# Reshaping a minibinder against FlgC

FlgC is a rod protein of the bacterial flagellar basal body, and this sequence comes from Hyphomicrobiales. The site lies along its helices, where small side chains sit among larger hydrophobic ones, with polar and charged residues at the edges.

Target sequence: MSLFSAMSIARSGLDASTRRLEAAASNIANQRTTGPVPGADGATTAYRALAVRETDLPGGGVRTEIVPRSPGWTVEPGPGDPNADERGLVAAPNVDIVTETSDLLMARIGYAAAAKVMKVADDMQKTATDMFV

Starting binder, a helical minibinder of 85 residues: SDEEYEEILEALASLDDDQFDRLSDRFGPILLLLVARGPGASRELRRRFRRWYESKDEERRERIGRMISNFLGRDPEEFFDDDDD

Folding the sequences together gives this model.
Amino acid sequence: MSLFSAMSIARSGLDASTRRLEAAASNIANQRTTGPVPGADGATTAYRALAVRETDLPGGGVRTEIVPRSPGWTVEPGPGDPNADERGLVAAPNVDIVTETSDLLMARIGYAAAAKVMKVADDMQKTATDMFV
Amino acid sequence: SDEEYEEILEALASLDDDQFDRLSDRFGPILLLLVARGPGASRELRRRFRRWYESKDEERRERIGRMISNFLGRDPEEFFDDDDD
């Protein structure tokens, strides 16, 4: 394993942590952005919660993308909600605030760890270069 | 810096086992690289990573083990056992 491979893995980890922070922050900010329960066409203005999908890369590391959560919203009681139908139901974002807050904490730790790995690898690269100059 | 490393270790120590496992499921490769290259992970931290590793099904353990072998040049069993003495 080369130091460049370690740096590449760490960079993919930084990207992954950033994507997770973005998704969790968006979910938290929109946790109460309801919409009408969809009709036959499936349309609603409810915020669709976000998830992160990771795909392994051939050389190590991961490709990370933000995708809609499945399901992105759920049907819930919304008494007094302007979006409520005759039954008092709304499409509410599929967001659990406790989970999202925990995800933010873990993404911050992951980001810090990846940044540190990159710094260690960079320092080792400079030391090796100095030995051969 | 060593201060940044210690801050990461303190943050990891603040996690309960469920949070630690979920973090490791997402960032295990990076955390293992950090532990392997840092100024000596504590025995307790290595035990938590071992417990997490052993809790995975065979397919996942093989995947993690290949990462340890490829990146660290070490047998996965040797890696987890080095500081259990």

The structures and binding effects described here were all computed, not measured. In each round, a script made substitutions in the best design so far, called the template.

## Round 1: R26A and L34A

Binder R26 formed a salt bridge with target D103 while lying against the like-charged R20. L34, also in helix 3, packed on target A113, K116 and V117.

The modelled interface after these substitutions was less stable. No reliable pose emerged. Alanine probably left too little side chain at one or both positions, and the starting design remained the template.

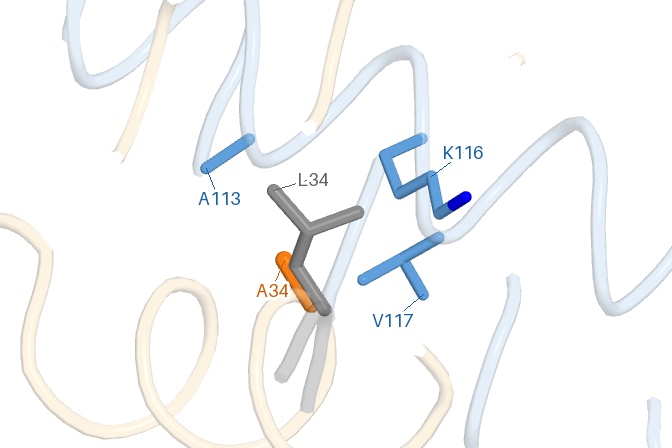
L34A beside target A113, K116 and V117, with the old side chain gray, the new one orange and target residues blue. In every panel, a dashed line is a polar contact in that particular model; the text goes by what most predictions agree on, which may be fewer bonds.

## Round 2: L12F

L12, in the binder's first helix, only grazed target I109.

Scored against the target, L12F showed a predicted loss in affinity and was dropped. The binder could not be placed with confidence. The ring may have been too bulky, though such a light contact explains little.

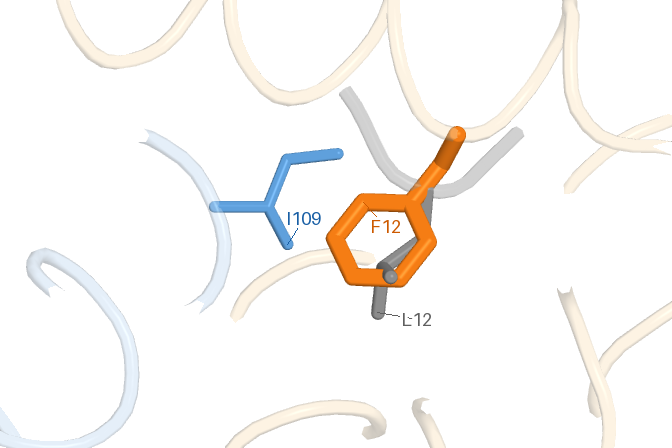
L12F near target I109.

## Round 3: F27Q

F27, in binder helix 3, rested on target S17 and G110.

With F27Q, the binder was predicted to bind more tightly, and this became the template. Glutamine kept the G110 contact and hydrogen-bonded to S17 and the backbone of G13. Its amide probably suited these polar groups, to which a phenyl ring offers little. Elsewhere, binder Q19 gained a hydrogen bond to target S102.

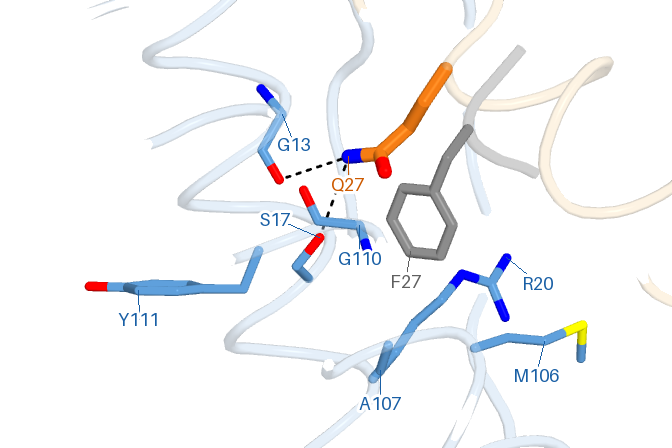
F27Q among target residues including G13, S17 and G110.

## Round 4: L23K and I30A

The binder's loop residue L23 touched target I109, while I30 in helix 3 nestled among target I9, A10, A113 and A114.

For predicted binding, the pair was strongly detrimental and was discarded. There was no dependable pose. Either a charge beside I109 or a cavity among the alanines could have been responsible.

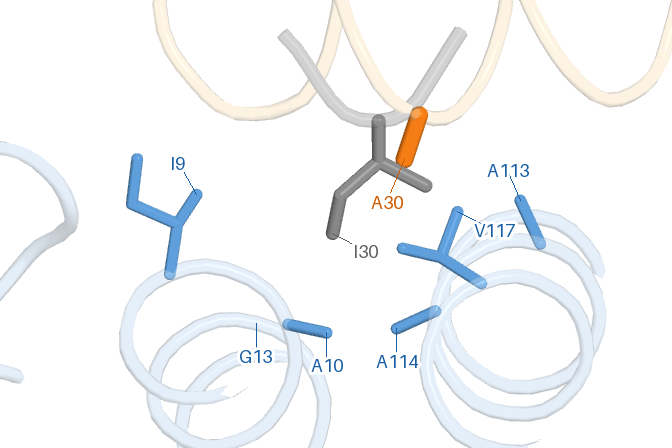
I30A with target I9, A10, A113 and A114.

## Round 5: L15F, R22I and R37E

Binder L15, in a loop, packed on target L105 and I109. R22 in helix 2 paired with target D103 and touched M106, while R37 in helix 3 sat near the target's similarly charged K116.

The computed verdict was a large loss, so the template stayed. The complex was too uncertain to read. Any benefit from reversing the charge near K116 may have been outweighed by the missing salt bridge or the bulkier loop.

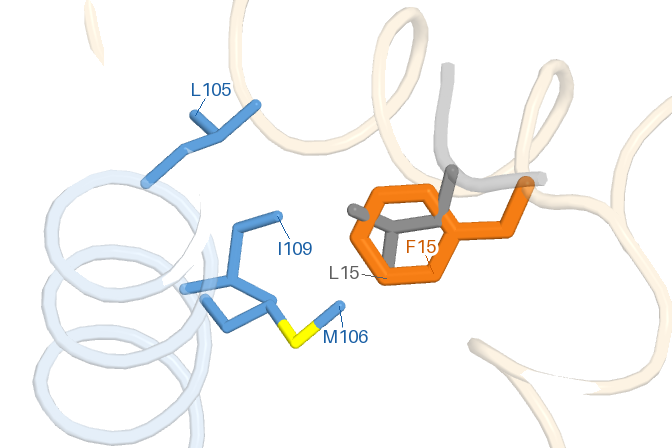
L15F beside target L105, M106 and I109.

## Round 6: R22H, Q27H and F71R

Binder R22 bridged to target D103, and Q27 hydrogen-bonded to G13 and S17. F71, in helix 5, covered target M1, S5, A6 and I9.

This combination was predicted to weaken the interaction greatly and was set aside. No trustworthy pose resulted. The histidines may have missed the old polar partners, and arginine brought charge to a mostly nonpolar patch.

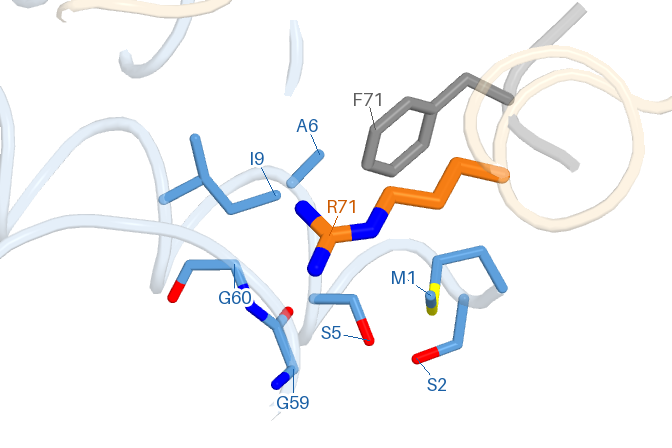
F71R, laid onto the earlier design's pose, near target M1, S5, A6 and I9.

## Round 7: I8Y and I30L

I8, in binder helix 1, lay against target A112, A113 and K116. I30 occupied the patch formed by I9, A10, A113 and A114.

The predicted interface became far less stable, leaving the template unchanged. The binding geometry was unresolved. Tyrosine may have crowded the target helix, or leucine's different branching may have fitted poorly.

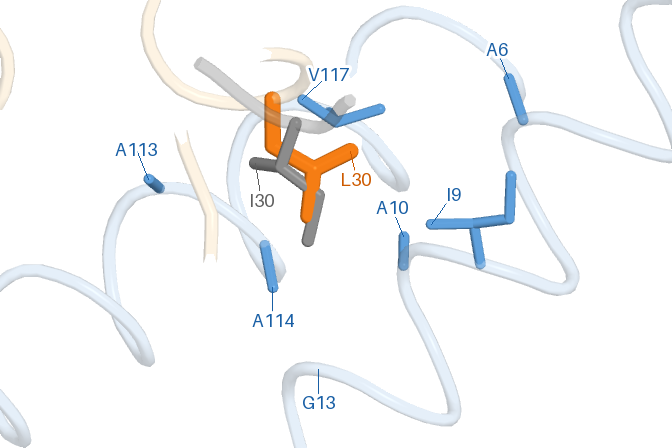
I30L among target I9, A10, A113 and A114.

## Round 8: Q27L, L31R and L34M

All three positions lay in binder helix 3. Q27 hydrogen-bonded to target G13 and S17, L31 brushed A113, and L34 contacted A113 and K116.

The variant showed a large drop in computed affinity and was rejected. Its placement was unreliable. Leucine could not supply glutamine's hydrogen bonds, and arginine added bulk and charge near a small nonpolar residue, so either was a plausible cause.

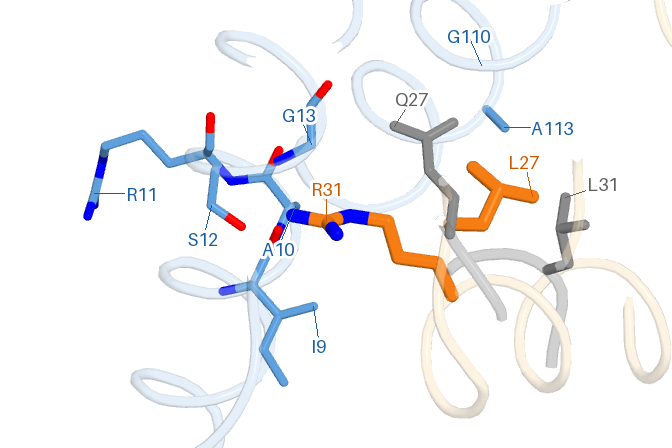
Q27L and L31R, laid onto the earlier design's pose, near target G13, G110 and A113.

## Round 9: L23N, P29A and R37A

Binder L23 packed on target I109, P29 in helix 3 lightly touched I9, and R37 lay near K116.

The binder was expected to bind much less tightly, and the template stood. No convincing pose appeared. As in round 4, a polar residue had replaced L23, which suggested a need for hydrophobic packing there, although neither round isolated it.

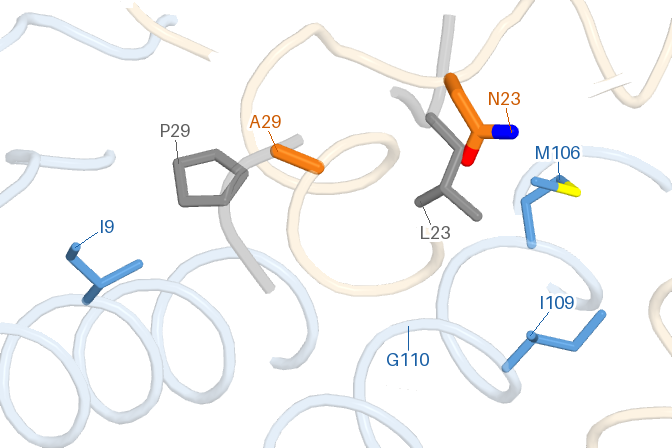
L23N and P29A with target I9, M106, I109 and G110.

## Round 10: L33M and N70G

L33, in binder helix 3, contacted target V117. N70, in helix 5, touched target M1.

For modelled binding, the pair was highly beneficial and became the template. M33 reached A6 and I9 as well as V117, while G70 made no steady contact. Along helix 5, binder R63 gained a hydrogen bond to the backbone of target L57, M67 met I9, and F71 met V120. Binder I8 lost touch with A113 and K116.

Flexible methionine may have spanned the two target helices, and glycine may have let helix 5 settle differently. Their contributions could not be separated.

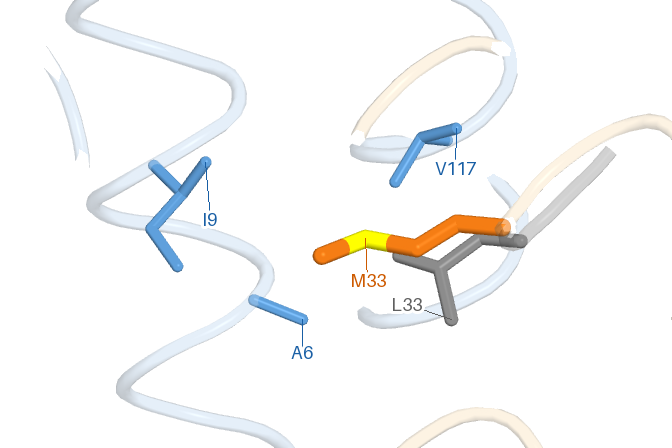
L33M between target A6, I9 and V117.

## Round 11: E44A

E44, in binder helix 4, had no lasting contact with the target.

The predicted verdict was neutral, and E44 was retained. Alanine made no steady contact either, as suited a position away from the interface.

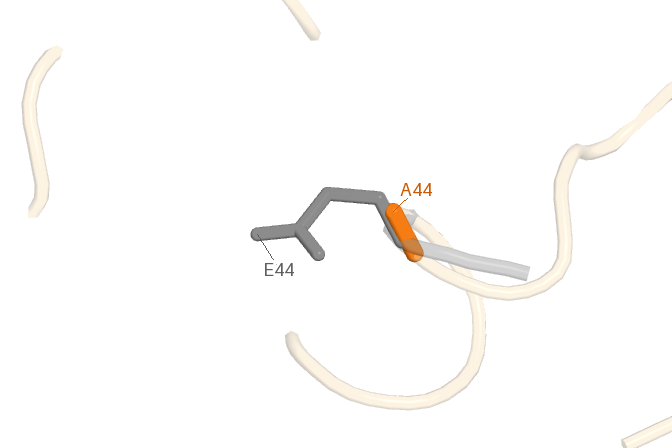
E44A, with no target residue close enough to draw.

## Round 12: I30M and M33V

Binder I30 packed on target I9, A10, A113 and A114, and M33 spanned A6, I9 and V117.

Together, the substitutions greatly weakened the computed interaction and were not kept. M30 traded I9 for V117, V33 had no steady partner, and binder R63 lost its hold on target D56 and L57. Valine was probably too short, although I30M may have contributed.

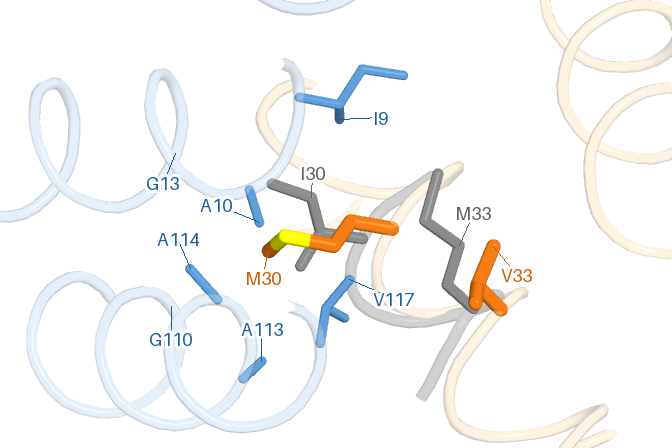
I30M and M33V near target I9, A10, A113, A114 and V117.

## Round 13: I8M and M33F

Binder I8 touched target A112, while M33 contacted A6, I9 and V117.

The modelled interface was less stable, so the template held. M8 added I109 and A113, and F33 exchanged I9 for V120. The pose shifted, separating binder L23 from target I109 and R63 from D56 and L57. The rigid ring may have displaced the binder, but I8M could also have done so.

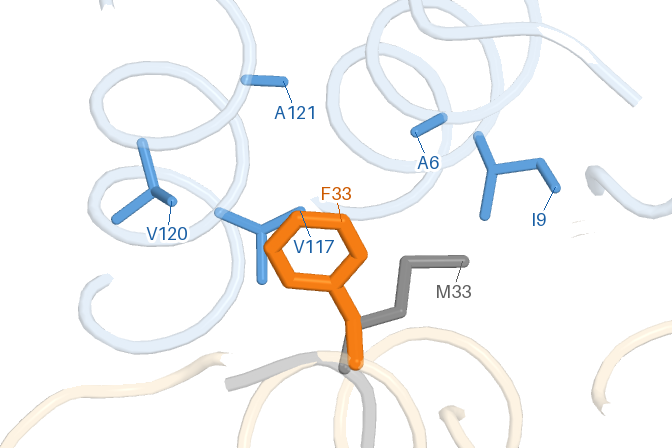
M33F with target A6, I9, V117 and V120.

## Round 14: L23I

The binder's L23 lay on target M106 and I109.

L23I showed essentially no change in predicted affinity, and leucine stayed. Isoleucine kept both contacts, suggesting that this loop position tolerated either branched hydrophobic shape.

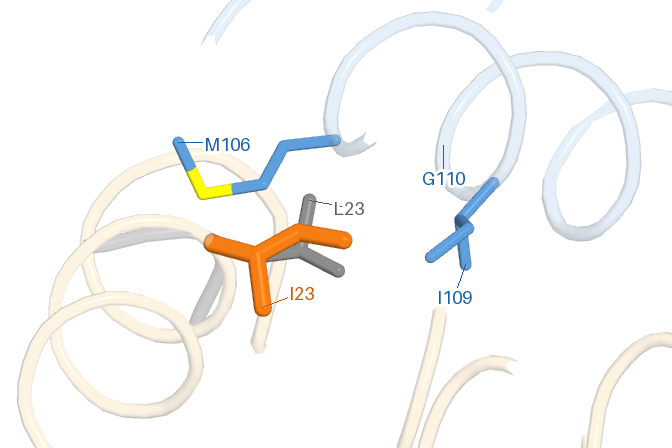
L23I beside target M106, I109 and G110.

## Round 15: Q19W and I30M

Q19, in binder helix 2, hydrogen-bonded to target S102 and packed on M106. I30 still sat among I9, A10, A113 and A114.

With this pair, the binder was predicted to bind far less tightly, and neither substitution was kept. The pose was indeterminate. Round 12 had retained a pose with M30, casting some suspicion on bulky tryptophan without clearing methionine.

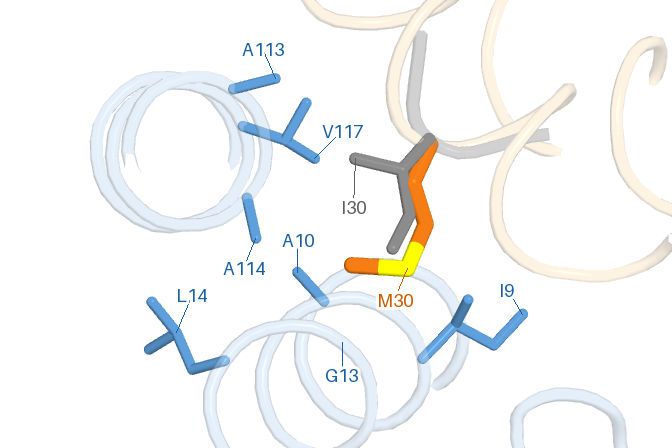
I30M, laid onto the earlier design's pose, near target I9, A10, A113 and A114.

## Round 16: R22I, R26W and L34Q

Binder R22 and R26 both formed salt bridges with target D103, and L34 packed on A113 and K116.

The trio was very detrimental to computed binding and was discarded. No credible arrangement emerged. Removing both partners of D103 was a likely cost, as was making position 34 polar.

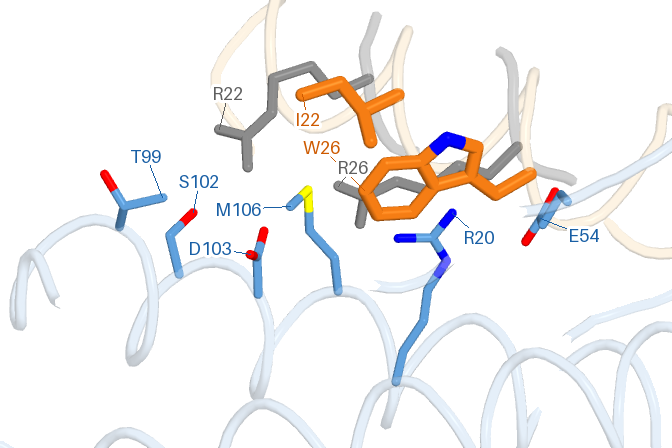
R26W and R22I, laid onto the earlier design's pose, near target R20, D103 and M106.

## Round 17: L34M

Binder L34 rested against target A113 and K116.

The computed verdict was neutral, so L34 remained. Methionine preserved both contacts, probably because it is similarly sized and nonpolar. In hindsight, this pointed toward the other substitutions in round 8, though that template was different.

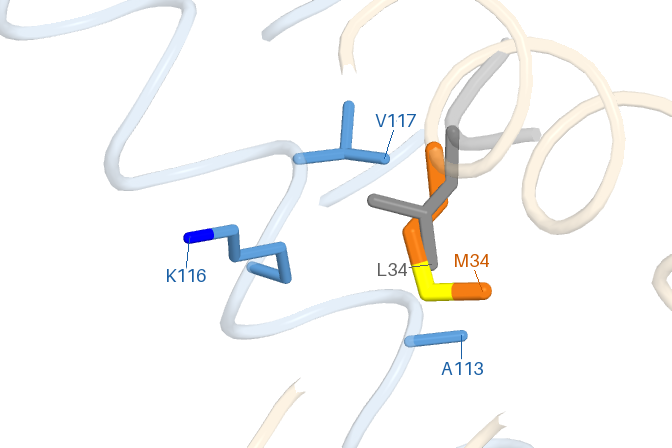
L34M beside target A113, K116 and V117.

## Round 18: R26H, P29L and R66E

Binder R26 paired with target D103 but also pressed against the positive R20. Neither P29 nor R66, in helix 5, had a steady target contact.

The combination strengthened the predicted interaction and became the template. H26 hydrogen-bonded to target S12 and the backbone of I9, and packed on I9, G61 and V62. L29 met I9, and E66 touched F4. Binder L15 moved from L105 and I109 to M106.

Histidine plausibly relieved the repulsion with R20 while finding new partners, and leucine may have improved both packing and the helix. No single substitution could be credited.

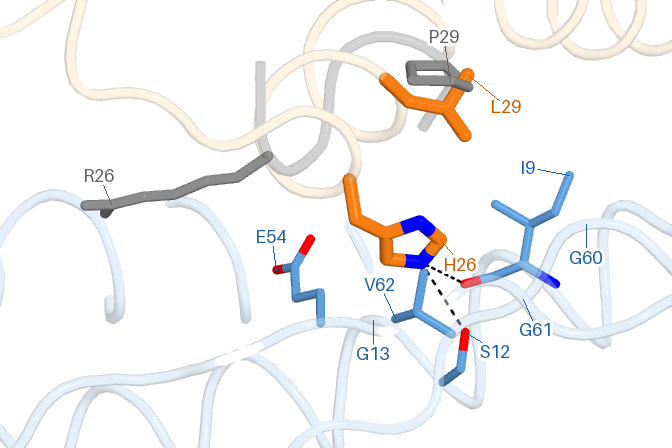
R26H and P29L near target I9, S12, G61 and V62.

## What FlgC wants from a binder

The best design came from round 18 and carried R26H, F27Q, P29L, L33M, R66E and N70G. Its predicted binding was far better than the starting design's, with a confidently modelled interface.

Final binder: SDEEYEEILEALASLDDDQFDRLSDHQGLILLMLVARGPGASRELRRRFRRWYESKDEERRERIGEMISGFLGRDPEEFFDDDDD

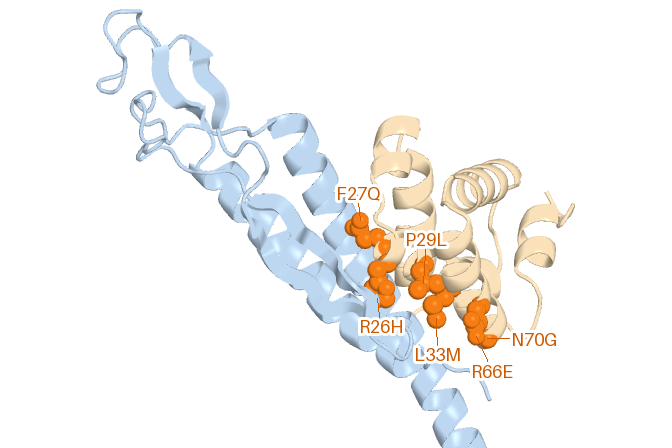
The final complex, with the target pale blue, the binder pale orange and side chains that differ from the start as orange spheres.

The predictions favored a hydrophobic center on binder helix 3, with L29, I30, M33 and L34 covering target A6, I9, A113, A114 and V117. Position 33 fared best with long, flexible methionine, and position 34 accepted leucine or methionine. Every variant replacing I30 fared much worse, though each carried another substitution. Binder I8, L15, L23 and F71 extended this nonpolar surface, with isoleucine also tolerated at 23.

Around that center, the models favored polar side chains: histidine at 26 near target S12, Q19 at S102, R22 at D103, and R60 and R63 at D56. Glutamine at 27 was the only substitution to improve predicted binding alone, although in the final model it packed on target R20 in place of its earlier hydrogen bonds.

The predictions argued against phenylalanine at binder position 12. More tentatively, since these changes came in groups, they disfavored aromatic bulk at 8, 15, 19 and 33, short side chains at 30, 33 and 34, polar or charged replacements at 23, 31, 34 and 71, and giving up the salt bridge from R22.